# Designing a minibinder against an FCD domain-containing protein

The target is an FCD domain-containing protein from Streptoalloteichus.

Target sequence: MVCRGLVLGDYLVAVQRFIAQLGQPADIARFHGLAGAVLRGDASALLVFLHTARNRLVAHQAPPEVWDRHDEALSVVVDLAADGATFRRLENDLHRGLLMSYRAAVWE

Starting binder: SELERLQRRVARVLKRFLRALFRLPDAGEDLVDIFNRFAEASELFKEWKEGGGRDRRLRRRIRRMYEELYDEMEEMIAEVRAQ

Here is the predicted structure of the unmutated complex.
């Protein structure tokens, strides 16, 4: 469903904006690479993104709005797994919603 | 049903597991493994239901997969909390 993809796209954007504010070049590059893999449909990269993001959100005391996006994304990922999807490729409708959300945020 | 309740319990523990993992820097491979196994068990559960829910051997396999996942995740969460 496209709505779940919008949640994931918003999440990728929220984390990348937060990481950019911290000004750590290695982290900026890492999340940019992970987001790119997710945008190409790599579901395993999304799991790595979530894990790495949680580490940084704790370490840098991320604000509630970034945590809310993280928790929403976590719920989407668990729901996908409960539907029996394997984490090598995102479903087409989910991937389209993700791209729509991400592209909209970049144009802002 | 018994398997539906078990799946929901495993999904709930999985959320707790994901939240706990930030304290385990080596846990990325464990996360991917746990997630893929949960997805695999859930796919088998879906097939079992679509097949009429009569295959008792398959049902037992699905239950074991969920139970093993639950126990493994609870163990790791407990280890993080013992820090």
């Amino acid at each position: 469903m496209v709505c779940r993809g919008l949640v994931l796209g918003d999440y990728l954007v929220a984390v990348q904006r937060f990481i950019a504010q911290l000004g750590q070049p290695a982290d900026i590059a890492r999340f940019h690479g992970l987001a790119g893999a997710v945008l190409r449909g790599d579901a395993s990269a999304l799991l790595v993104f979530l894990h790495t993001a949680r580490n940084r959100l704790v370490a840098h005391q991320a604000p509630p709005e970034v945590w809310d996006r993280h928790d929403e994304a976590l719920s989407v990922v668990v729901d996908l797994a409960a539907d029996g999807a394997t984490f090598r490729r995102l479903e087409n409708d989910l991937h389209r919603g993700l791209l729509m959300s991400y592209r909209a945020a970049v144009w802002e | 049903s018994e398997l539906e309740r078990l799946q929901r319990r495993v999904a709930r523990v999985l959320k707790r597991f994901l939240r706990a993992l930030f304290r385990l820097p080596d846990a990325g491979e464990d996360l991917v493994d746990i997630f893929n196994r949960f997805a695999e068990a859930s796919e088998l559960f879906k097939e079992w239901k679509e097949g009429g829910g009569r295959d008792r051997r398959l049902r037992r396999r699905i239950r074991r997969m969920y139970e093993e996942l639950y126990d493994e995740m609870e163990e790791m969460i407990a280890e993080v909390r013992a820090q």

Every structure and outcome here is a computer prediction, and no binding has been measured in the lab.

## The binder's two helices and connecting loop

Q: Binder L24, in the loop, grazes target H51, while L31, in helix 2, rests against target L47 and H51. What do L24->R and L31->A do?

A: The design ranks about level with the start, which remains the baseline. R24 forms a backbone hydrogen bond with H51, and A31 only brushes L47. Gains and losses may cancel.

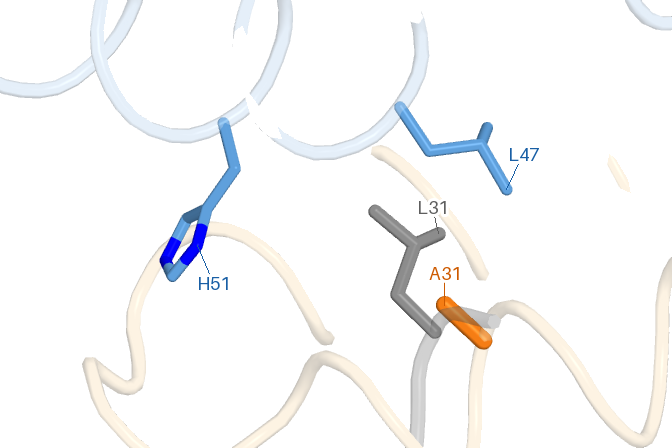
Binder L31->A beside target L47 and H51, with the old side chain gray, the new one orange and target residues blue. Only one of the repeated predictions is pictured each time, with dashes for its possible hydrogen bonds; the description keeps to bonds found in a majority of the models.

Q: Binder Q7, in helix 1, hydrogen-bonds to the backbone of target A82. How does Q7->N fare?

A: It is expected to help greatly and becomes the baseline. N7 makes the same bond. The shorter amide may hold it with less loss of flexibility, though the contacts do not explain so large a gain.

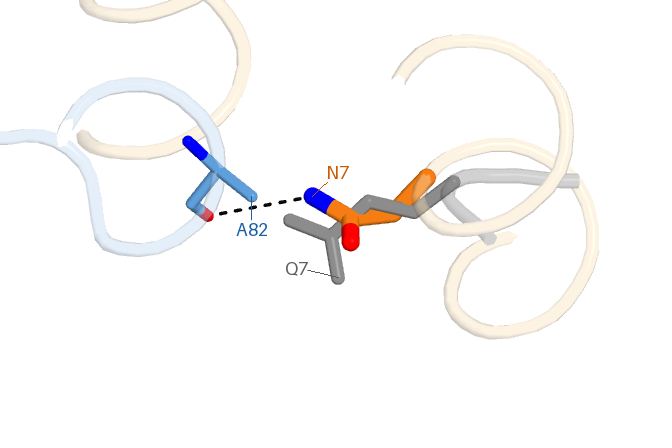
Binder Q7->N beside target A82.

Q: In helix 1, binder A11 skims target V78 and L14 lies against it. What follows from A11->L with L14->I?

A: The design ranks far lower and is dropped. The model cannot place it reliably. Added bulk or altered branching may crowd V78, but the two effects cannot be separated.

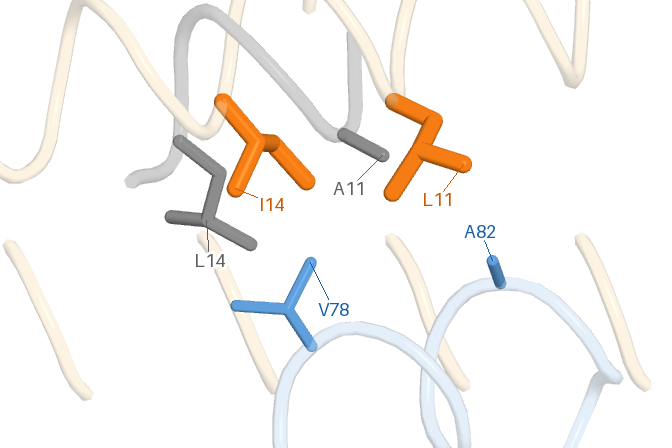
Binder A11->L and L14->I near target V78 and A82.

Q: Binder R19, in helix 1, lightly touches target D71, and F38, in helix 2, covers target A81 and A82. What about R19->V with F38->N?

A: The pair is expected to hurt, so the baseline stands. V19 finds no lasting partner, N38 only grazes A81, and the binder moves, losing N7's hydrogen bond. A small polar amide probably covers the alanines poorly, though losing R19 may also matter.

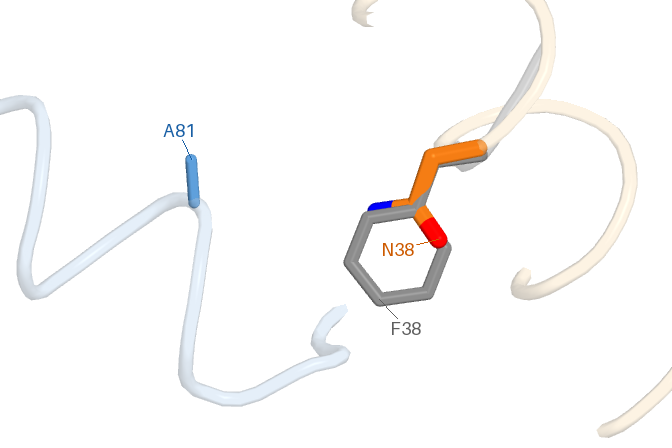
Binder F38->N near target A81, with the old binder overlaid on the new pose.

Q: Neither binder R23, in the loop, nor A27, in helix 2, keeps a hold on the target. How do R23->H and A27->I compare?

A: The rank is essentially unchanged, and neither is kept. H23 brushes target R54 and V58, while I27 remains unengaged. Neither position seems to contribute much in this pose.

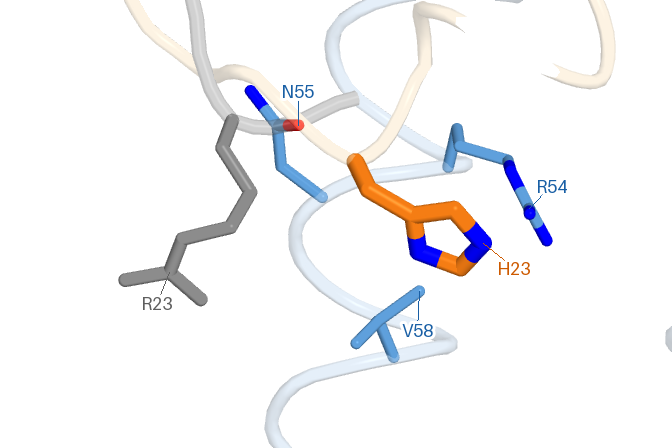
Binder R23->H near target R54, N55 and V58.

Q: In helix 2, binder V32 has no regular partner and E43 just reaches target G84. What comes of V32->K with E43->Q?

A: This design ranks higher and takes over as the baseline. K32 skims target L47 and V48, Q43 still grazes G84, and binder K15 gains a salt bridge with target D71. A more positive binder may suit a site containing D71, D79 and D83, but neither replacement can be credited alone.

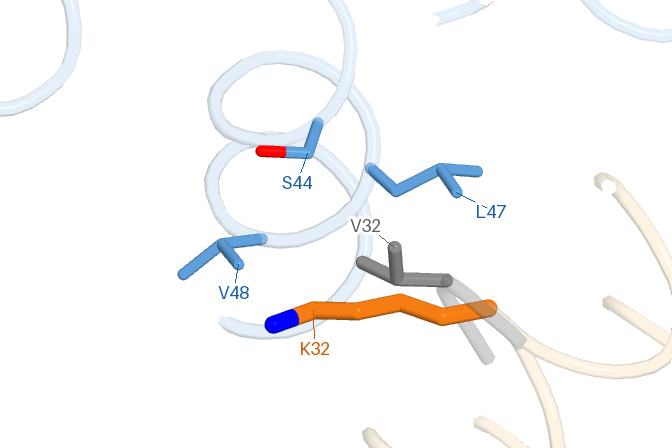
Binder V32->K near target S44, L47 and V48.

## Around target R54 and W67

Q: In helix 1, binder A20 makes no consistent contact. F22 lies against target L50, H51, R54 and L74, with a backbone hydrogen bond to H51. What do A20->V and F22->M bring?

A: Together they are expected to help, and both enter the baseline. The binder resettles, with M22 against target R54, W67, H70 and L74 and its backbone bond now going to R54. Binder R23 reaches W67, and K15 switches its salt bridge to D79. Flexible methionine plausibly allows this fit, although V20, still without a partner, could contribute indirectly.

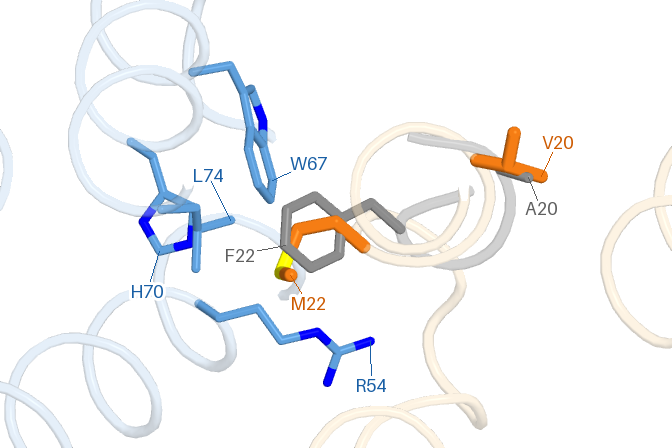
Binder F22->M and A20->V with target R54, W67, H70 and L74, the old binder overlaid on the new pose.

Q: Binder L24 now makes a backbone hydrogen bond with target R54. Where does L24->I rank?

A: It comes out about even, leaving the baseline as it is. I24 keeps the bond, which probably depends little on the side chain.

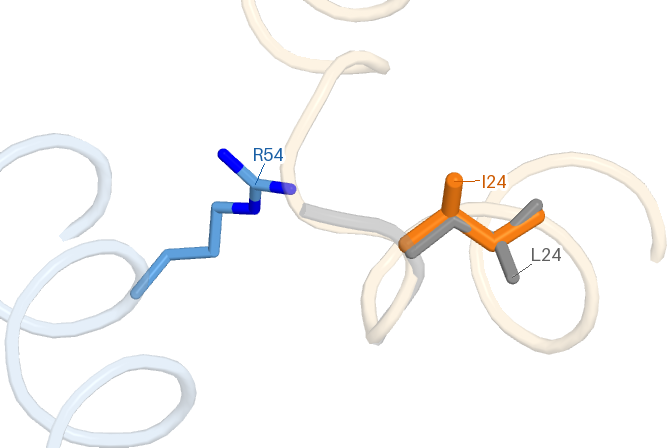
Binder L24->I beside target R54.

Q: Binder R23 leans on target W67 and forms a salt bridge with D71. What is the effect of R23->Y?

A: It is expected to hurt badly and is discarded. Y23 has no stable contact, the binder moves, and M22 loses W67 and its bond to R54. Tyrosine lacks the charge to pair with D71, which may unseat the loop.

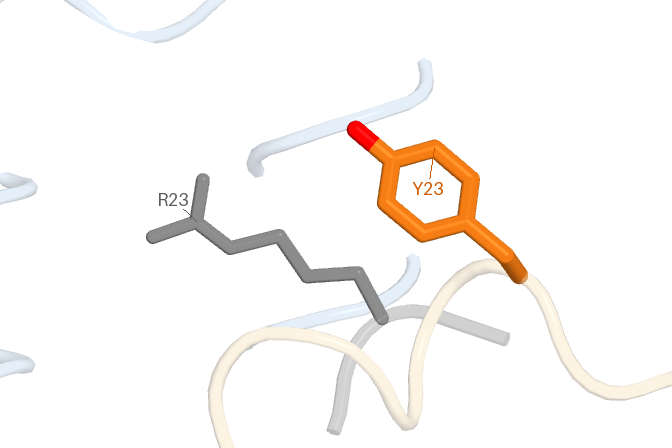
Binder R23->Y, with the old binder overlaid on the new pose and no target residue near enough to draw.

## Along the target's W67 to A82 helix and its neighbors

Q: Binder N7 bonds to the backbone of target A82, and L31 now sits against target R54. How do N7->Y and L31->Q perform?

A: They rank much lower and are not retained. No trustworthy arrangement emerges. Tyrosine may be too large for N7's role, or glutamine too polar for L31's.

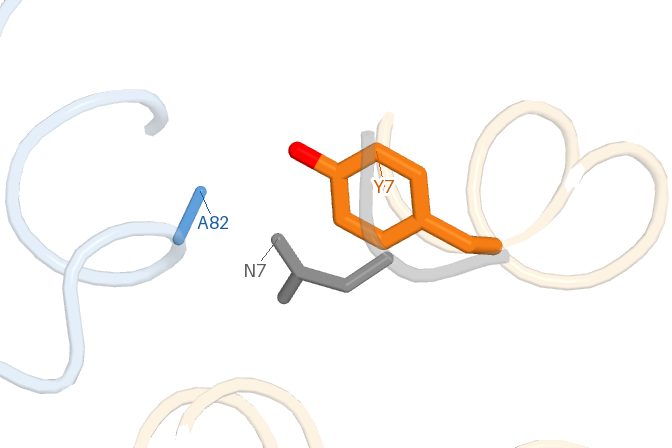
Binder N7->Y near target A82.

Q: Binder K15, in helix 1, hydrogen-bonds to target S75, touches V78 and pairs with D79. R23 engages target W67 and D71. What happens with K15->I and R23->K?

A: The design ranks lower, and the baseline holds. I15 meets target L74 and V78, K23 lies against R54, and binder M22 slides toward target L50 and H51 as the binder moves. Both salt bridges are gone, a likely cost that the new nonpolar contact does not repay.

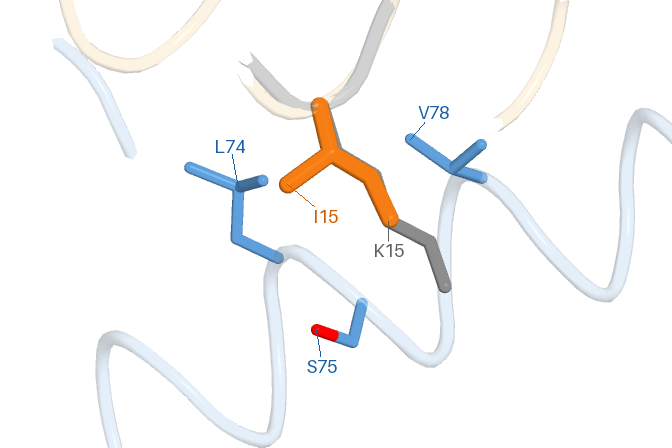
Binder K15->I with target L74, S75 and V78, the old binder overlaid on the new pose.

Q: With binder R23 at target W67 and D71, and F38 over target A81 and A82, what do R23->F and F38->Y do?

A: They are expected to hurt severely and are set aside. The binder's position becomes uncertain. F23 cannot form a salt bridge, and Y38's hydroxyl may sit poorly against alanines, but this design cannot distinguish the two.

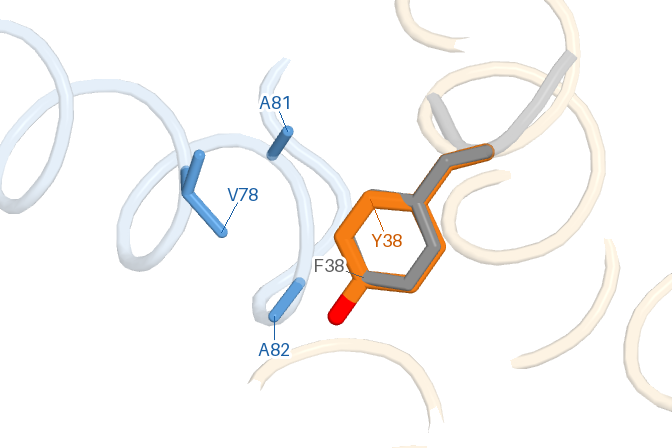
Binder F38->Y near target V78, A81 and A82, with the variant overlaid on the earlier pose.

Q: Binder L14 contacts target V78, and L31 contacts target R54. How does L14->A with L31->F turn out?

A: It ranks far below the baseline, which stays. A14 still touches V78 and F31 meets target L47, but binder R23 loses target W67 and P25 loses V58. Shrinking one side chain while enlarging the other may disturb how the helices present the loop.

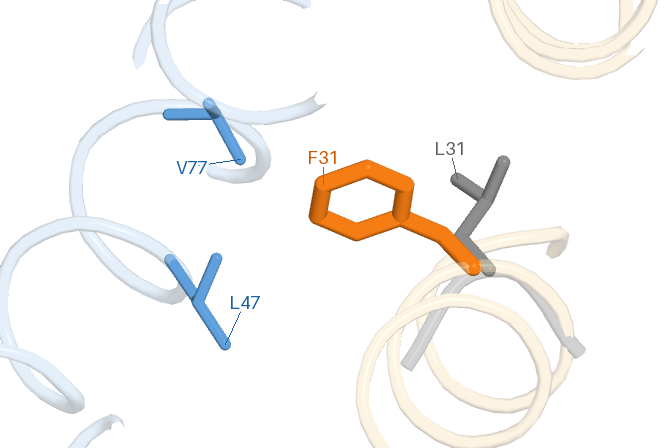
Binder L31->F near target L47 and V77, with the old binder overlaid on the new pose.

Q: Binder M22 nestles among target R54, W67, H70 and L74, while G28, in helix 2, grazes R54. What do M22->Y and G28->W change?

A: The pair is expected to hurt and goes no further. Y22 keeps M22's contacts and adds a hydrogen bond to H70, and W28 reaches target H51. However, binder P25, L31 and F35 lose target V58, R54 and L47, respectively. The larger rings may prop this region away.

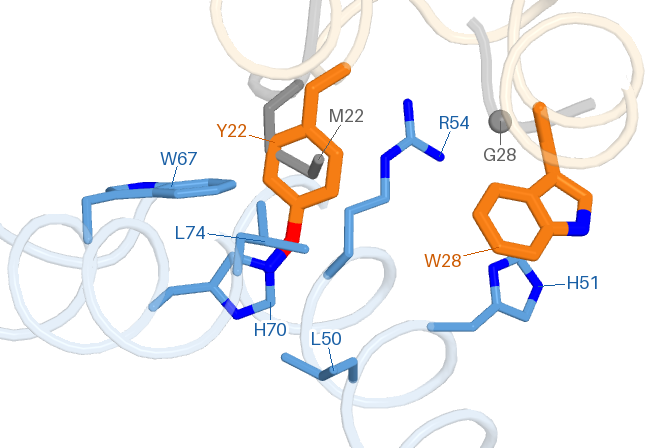
Binder M22->Y and G28->W with target L50, H51, R54, W67, H70 and L74.

Q: What does R23->F do alone, at the binder position that engages target W67 and D71?

A: It ranks far lower and is left out. F23 makes no lasting contact, and binder M22 loses target R54 and W67. This replacement is therefore damaging even without F38->Y. As with tyrosine, an uncharged ring seems unable to anchor the loop.

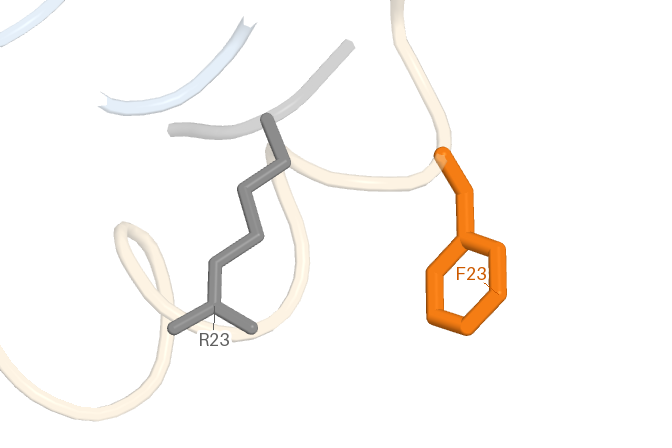
Binder R23->F, with the old binder overlaid on the new pose and no target residue near enough to draw.

Q: Binder N7 bonds to target A82, and F35, in helix 2, spans target L47, V77, A81 and F87. What about N7->S with F35->L?

A: These are expected to hurt greatly, so the baseline is retained. S7 loses the bond, L35 keeps only L47 and V77, and the binder repositions. Both side chains may be too short, though their separate costs are unknown.

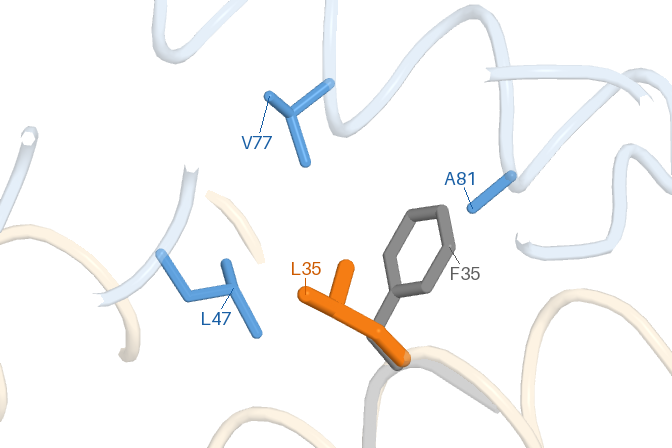
Binder F35->L near target L47, V77 and A81, with the old binder overlaid on the new pose.

## What this target wants from a binder

The best design carries Q7->N, A20->V, F22->M, V32->K and E43->Q. It ranks far higher than the start, and its interface is predicted with confidence.

Final binder: SELERLNRRVARVLKRFLRVLMRLPDAGEDLKDIFNRFAEASQLFKEWKEGGGRDRRLRRRIRRMYEELYDEMEEMIAEVRAQ

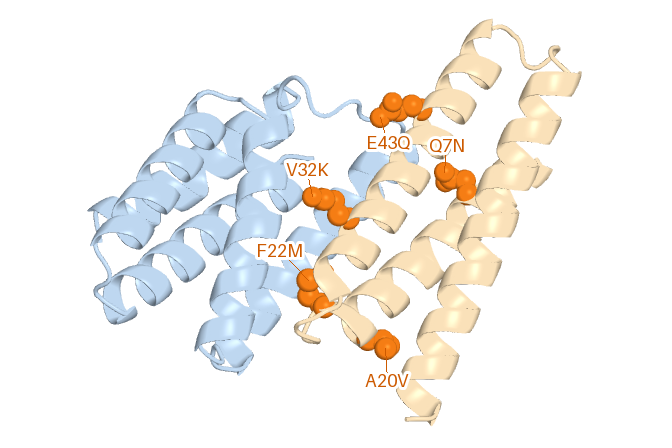
The final complex, with the target pale blue, the binder pale orange and side chains that differ from the start as orange spheres.

The predictions favor a nonpolar center: binder L14 and L18 against target V78 and L74, with aromatic F35 and F38 covering the patch formed by target L47, V77, A81, A82 and F87. Flexible M22 fits beside target W67 and H70, while backbone bonds at binder positions 22 and 24 hold target R54.

Around that center, they favor a short amide at binder position 7 for the target's A82 backbone, lysine at 15 for S75 and D79, arginine at 23 for W67 and D71, and neutral Q43 beside the G84 to T86 loop. The evidence is clearest for N7 and R23, which are tested through single replacements.

In the final pose, the predictions argue against an aromatic ring at binder position 23. More tentatively, since these replacements come in pairs, they disfavor added bulk at 11, 28 or 31, smaller side chains at 14, 35 or 38, and loss of the charge at 15.